The target was a bacterial cytidine deaminase.

Target sequence: MNTTLSFIKLASEIRVKAYAPYSRHRVGACLVTQDDHIFLGVNVENCSFPLGVCAERVAIYKAVSEGYLKFKKLVLVTGNEEISAPCGGCRQVIREFAPDLEIIVANPKNLYKTFFLKDLLPHAFSPESYLKGQDPSS

Starting minibinder: SSSELLEEMMELFQKMLEAVKNKDKEAFKKAAEEMVEKDPDMEIFAEVALEMFEDGDEKLLLSLIVVYMKKMYFQNR

All structures and outcomes here came from computation, and none was measured in an experiment.

In the first variant, K59D/L60Y/Y68V, predicted recognition of the target was far poorer than in the parent, the best design so far. No reliable complex emerged. All three substitutions lay on the binder's fourth helix, where K59 had rested against target D36, L60 against F7, D36 and I38, and Y68 against L10, with a hydrogen bond to E13. Like-charge repulsion, crowding and the loss of the tyrosine's reach could each have contributed.

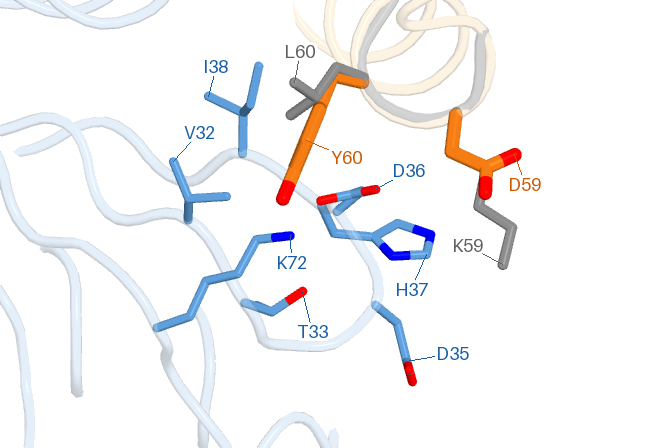
Binder L60Y and K59D, laid onto the parent's pose near target D36 and I38, with old side chains gray, new ones orange and target residues blue. Here and below, any dashes link polar atoms that lie close in one sampled model; the text goes by what most predictions agree on, which may be fewer bonds.

The next step, D55T/D57S/L60K, appeared to compromise predicted binding severely, and left the binder's placement uncertain. The two aspartates had only grazed the target's N-terminal end. L60 was the likelier loss, since lysine would bring a charge to the greasy surface of target F7 and I38.

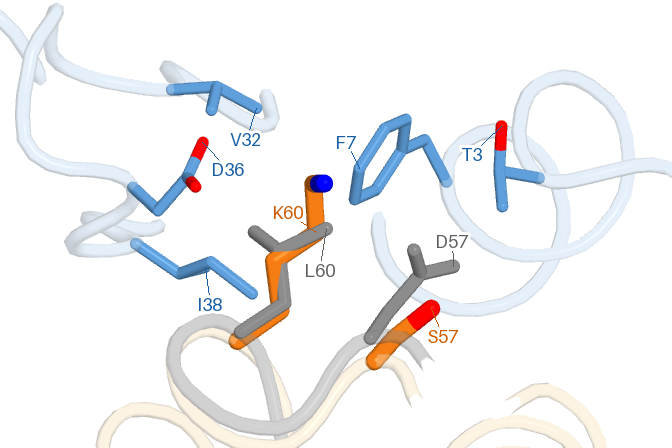
Binder L60K and D57S with target T3, F7, D36 and I38.

When the binder took on M52F/Q75E, its predicted engagement with the target was enhanced. On the third helix, M52 had hardly reached target F7 and I38, whereas the phenylalanine settled against S6 and F7. On the fourth, E75 turned a glancing contact with target K17 into a salt bridge, although binder K59 loosened from D36. Both aromatic packing and charge pairing suited their surroundings, so the credit could not be divided. This design became the parent.

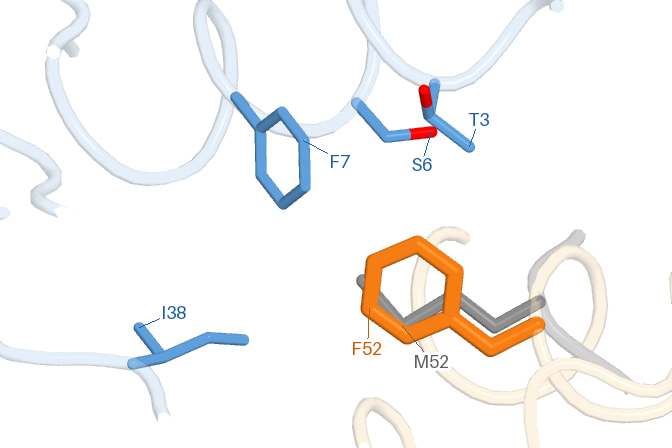
Binder M52F with target T3, S6, F7 and I38.

Predicted affinity following F52T/K59Y turned out much lower, with no dependable binding arrangement. K59 by now only brushed target D35 and D36, so suspicion fell on position 52, where a short, polar threonine could hardly cover target S6 and F7 as the ring had.

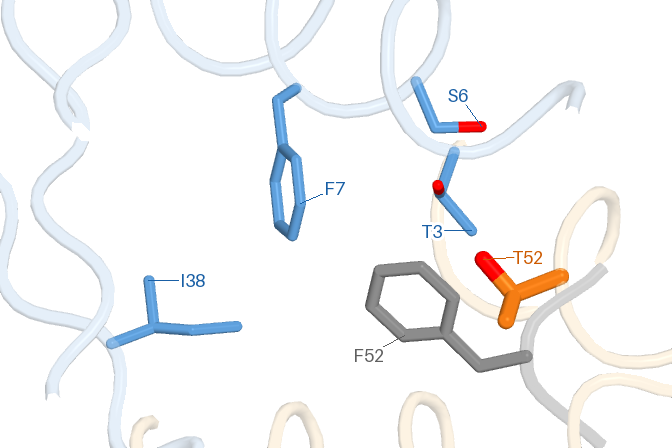
Binder F52T with target T3, S6, F7 and I38.

The binder carrying E47D/E51R underperformed the parent in modelled binding. Both glutamates, on the third helix, had formed salt bridges with target K9, and E51 had also hydrogen-bonded to S6. The shorter D47 kept its bridge, but R51 gave up both interactions and put a positive charge beside K9, which probably explained the decline.

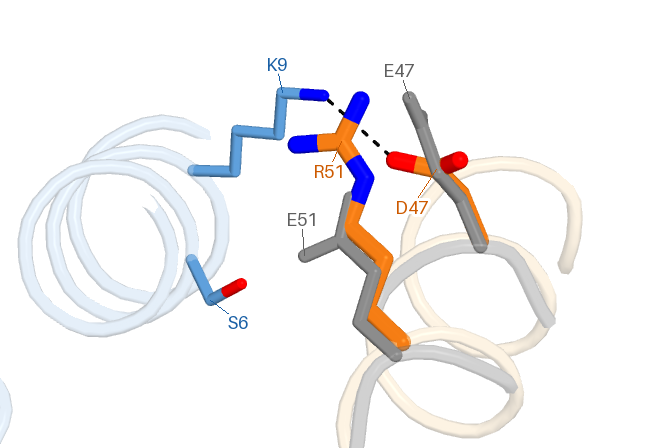
Binder E51R and E47D with target S6 and K9.

In the I44G/E75F variant, computed recognition was far poorer than in the parent. I44, on the third helix, had lain against target K9 and E13. Glycine offered a backbone hydrogen bond to E13 but no side chain to pack, and F75 gave up the bridge to K17 without finding a steady partner. Binder E51 also lost its bridge to K9, and S63 and Y68 their packing on H37 and E13, suggesting a wider loosening.

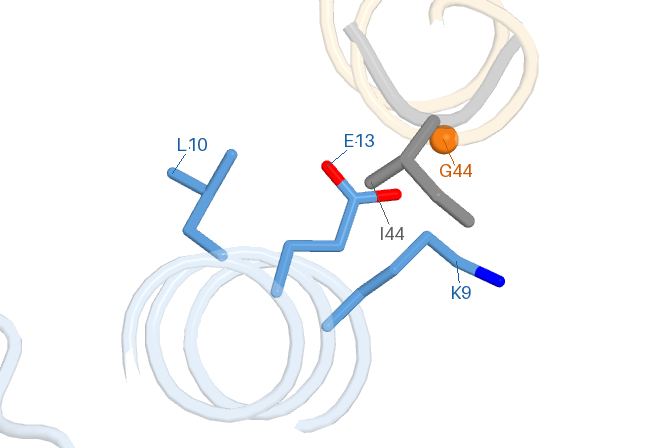
Binder I44G with target K9, L10 and E13.

The V48H/K59I/Y68N step appeared to damage predicted binding badly, and no convincing complex formed. Binder V48 had nestled among target S6, K9 and L10, a spot that might not accommodate a larger, polar histidine. Asparagine was probably too short to replace Y68 against L10 and E13, while K59 had little contact to lose.

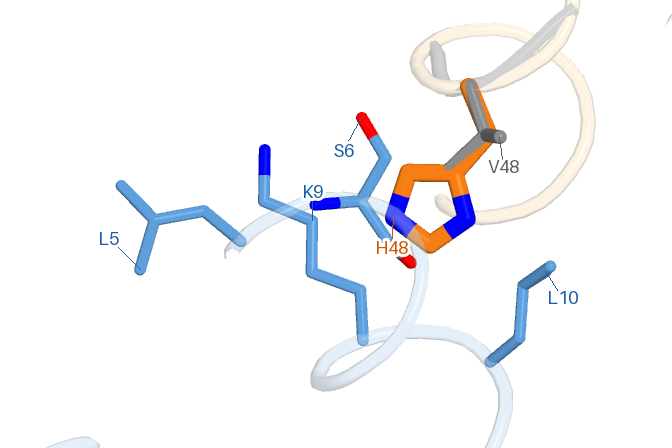
Binder V48H, laid onto the parent's pose, with target L5, S6, K9 and L10.

With L60F/S63D, the binder's engagement was predicted to be heavily impaired, and its position could not be settled. Binder S63 had touched target H37 and hydrogen-bonded to the backbone of I38. Aspartate lacks that hydroxyl and would carry a charge close to target D36. Phenylalanine kept position 60 hydrophobic, but may have been the wrong shape for the space between F7 and I38.

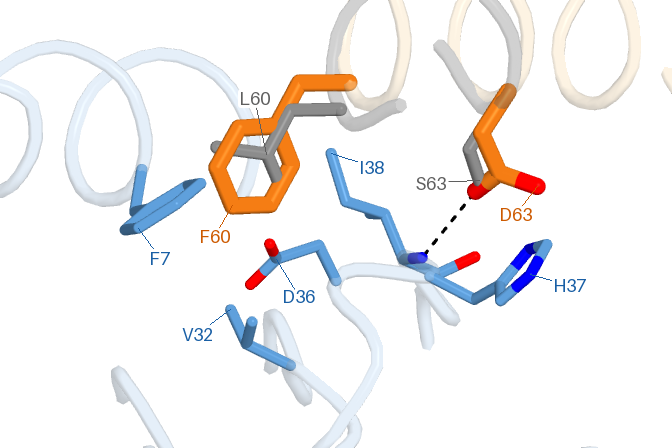
Binder L60F and S63D with target F7, V32, D36, H37 and I38.

Computed affinity after V48S/D55S turned out much lower. Serine at 48 still touched target L10 but no longer packed against S6 or K9, and binder E51 and S63 lost their hold on K9 and H37. Position 55 went only from no steady contact to grazing T3, so the missing hydrophobic bulk of valine seemed the main cause.

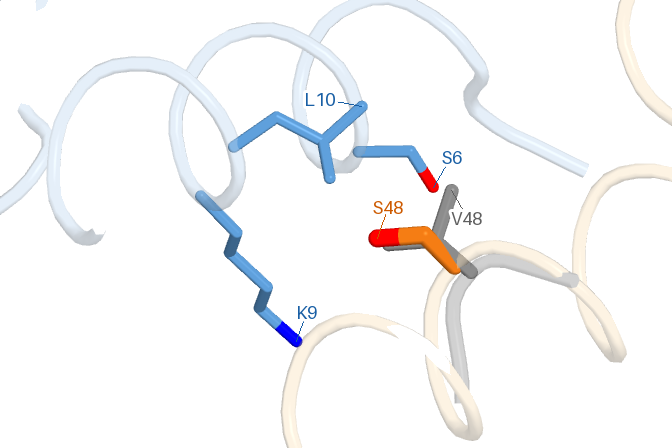
Binder V48S with target S6, K9 and L10.

Next came L64N/K70Y/E75D, which fell far short of the parent in predicted binding and gave no trustworthy complex. L64, on the fourth helix, had spanned target L10 and I38, nonpolar partners poorly suited to an amide. Shortening E75 may also have strained its bridge to K17, whereas K70 had only skimmed target E66.

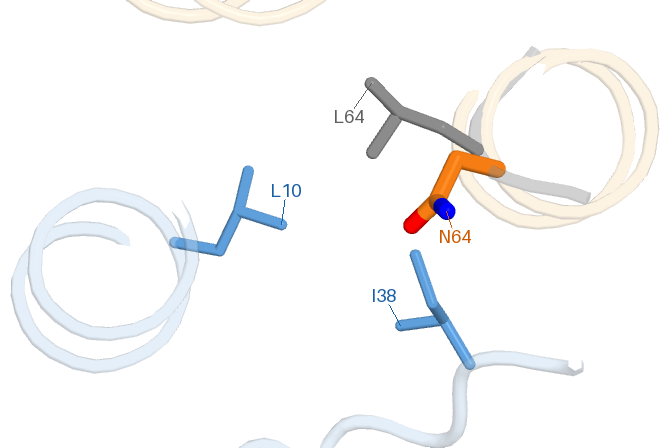
Binder L64N, laid onto the parent's pose, with target L10 and I38.

In the I44S/D55T variant, modelled recognition was far poorer, and the binder found no well-defined seat. Since D55 had no steady target contact, the likelier cause was the loss of isoleucine's packing on target K9 and E13. Even charged residues have hydrocarbon stems that a nonpolar neighbor can cover.

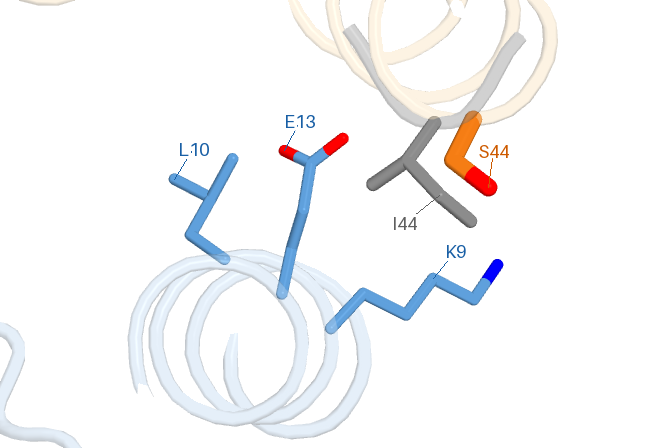
Binder I44S, laid onto the parent's pose, with target K9, L10 and E13.

The V48I/L64A/K70M step appeared to weaken predicted binding greatly, again without a reliable complex. Alanine would leave a gap over target L10 and I38, and isoleucine might crowd the site by S6, K9 and L10. With K70 marginal, this suggested that being nonpolar was not enough, and that size mattered too.

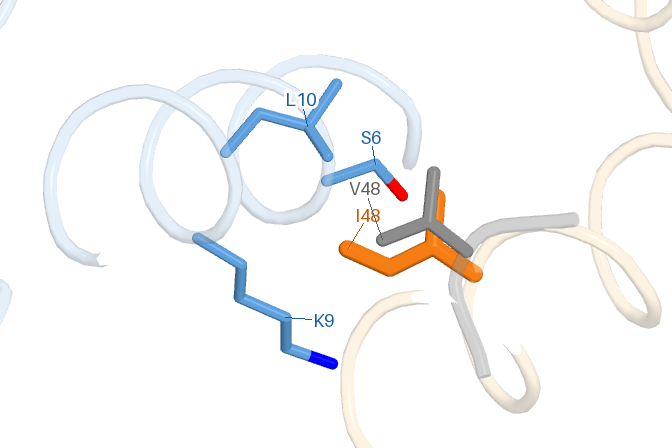
Binder V48I, laid onto the parent's pose, with target S6, K9 and L10.

When the binder took on I44F/V48I/L60F, its expected engagement was severely impaired, and no placement was convincing. Each substitution enlarged a side chain that had already fitted against the target, from K9 and E13 across to F7 and I38. Overfilling was a reasonable inference, though no single position could be blamed.

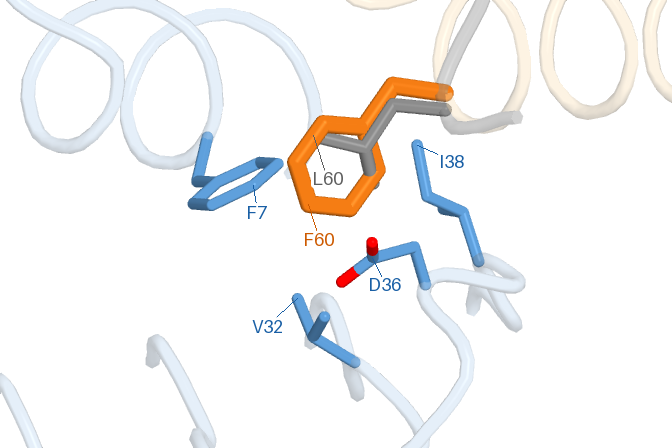
Binder L60F with target F7, V32, D36 and I38.

Predicted affinity following D57S/Y68K turned out lower. The binder's loop residue 57 lost only a faint touch on target T3. K68 made a salt bridge with E13, but the tyrosine's packing on L10 and E13 vanished, and binder L64 and V67 came away from I38 and L40. The new charge pair apparently did not repay the lost hydrophobic contact.

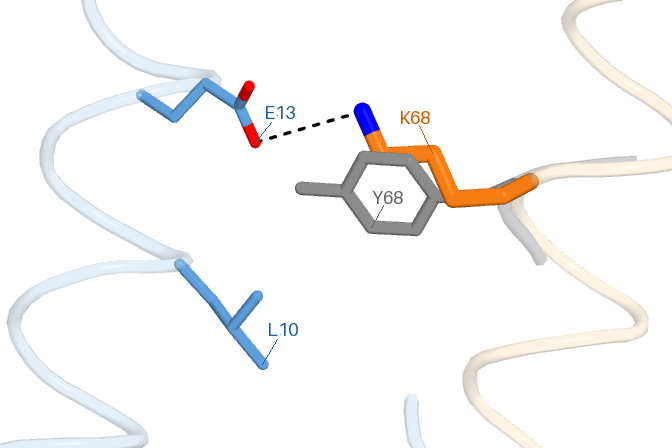
Binder Y68K with target L10 and E13.

The binder carrying E33K/E51N/F74N outperformed the parent in modelled binding. Positions 33 and 74 had no steady target contact before or after. N51 gave up the salt bridge to target K9, kept the hydrogen bond to S6, and both packed against M1 and hydrogen-bonded to its backbone, while binder V48 eased off K9. An amide can donate hydrogen bonds as well as accept them, which made N51 the most plausible contributor, though indirect effects of the others remained possible. All three were carried forward in the new parent.

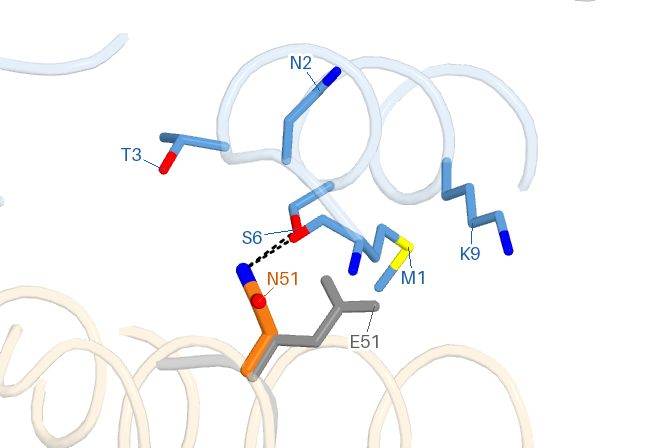
Binder E51N with target M1, N2, T3, S6 and K9.

In the F45M/N51E variant, predicted recognition was poorer than in this parent. The returning glutamate bonded to target S6 and bridged to K9, but let go of M1, while M45 gained only a slight touch on E13. Elsewhere, binder V48 and D55 picked up packing on K9 and M1, and L64 left I38. The result fitted the idea that asparagine's hold on M1 was worth more than the bridge.

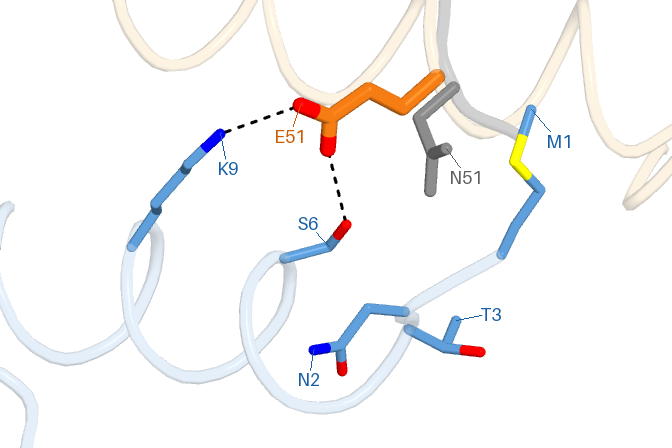
Binder N51E with target M1, N2, T3, S6 and K9.

The N51E/K59D step also appeared to compromise predicted binding. Here E51 kept only the hydrogen bond to target S6, with neither the M1 contacts nor a bridge to K9. D59 placed a negative charge near target D36, so repulsion may have added to the cost.

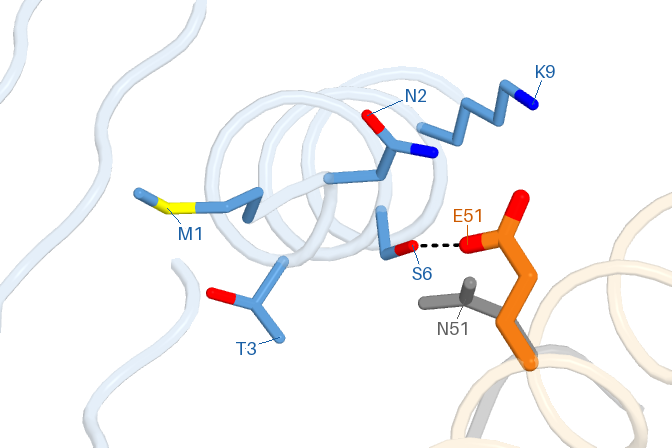
Binder N51E beside target M1, S6 and K9.

With I44N/F52L/L64K, computed engagement was greatly impaired, and no credible complex remained. The binder lost its isoleucine against target K9 and E13 and its ring against S6 and F7, and acquired a charge facing L10 and I38. Burying that lysine looked especially costly, although the effects could not be separated.

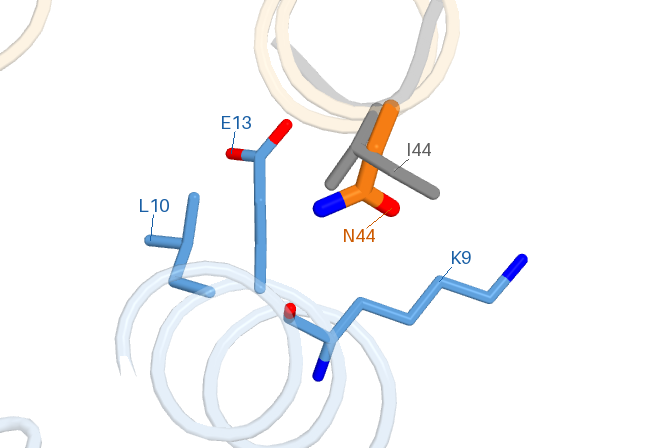
Binder I44N, laid onto the parent's pose, with target K9, L10 and E13.

Predicted affinity following I44N/N51E turned out lower. N44 only brushed target K9 and E13, and E51 kept its bond to S6 but lost M1. New packing by binder V48 on K9 and D55 on M1 did not compensate. Because this complex held together despite I44N, the previous step's collapse probably also required F52L, L64K or both.

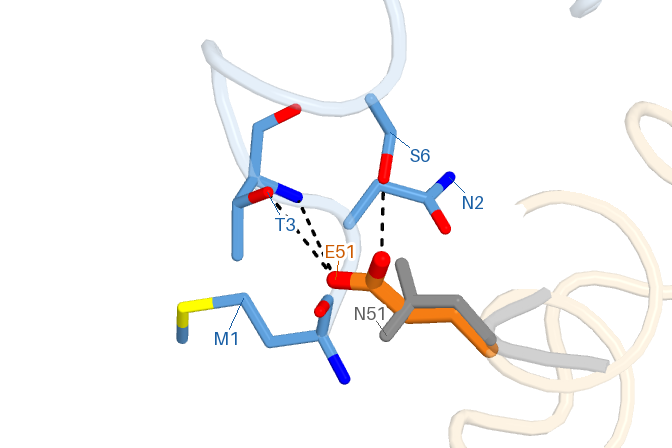
Binder N51E with target M1, N2, T3 and S6.

The best design overall was therefore the starting binder with E33K/E51N/M52F/F74N/Q75E. It was predicted to bind far better than the start, with a confidently modelled interface.

Final sequence: SSSELLEEMMELFQKMLEAVKNKDKEAFKKAAKEMVEKDPDMEIFAEVALNFFEDGDEKLLLSLIVVYMKKMYNENR

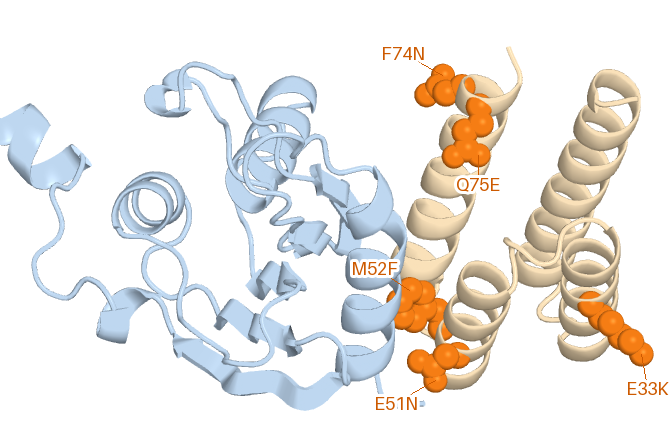
The final complex, with the target pale blue, the binder pale orange and side chains that differ from the start as orange spheres.

For this target, the predictions favored a closely fitted hydrophobic surface on the binder's third and fourth helices. That meant I44 against target K9 and E13, a compact V48 against S6 and L10, an aromatic F52 against S6 and F7, leucines at 60 and 64 covering F7, L10 and I38, and V67 against L40. Tyrosine at 68 supplied both packing on L10 and a hydrogen bond to E13.

Around that core, they favored polar groups with specific partners: an acid at binder position 47 for target K9, glutamate at 75 for K17, a small hydroxyl at 63 for the backbone of I38, and a neutral amide at 51 for M1 and S6. They disfavored shrinking, enlarging or charging the core residues already in place, trading Y68's packing for a salt bridge, and putting a positive charge near target K9 or a negative one near D36. Since every step combined substitutions, each of these preferences remained an inference.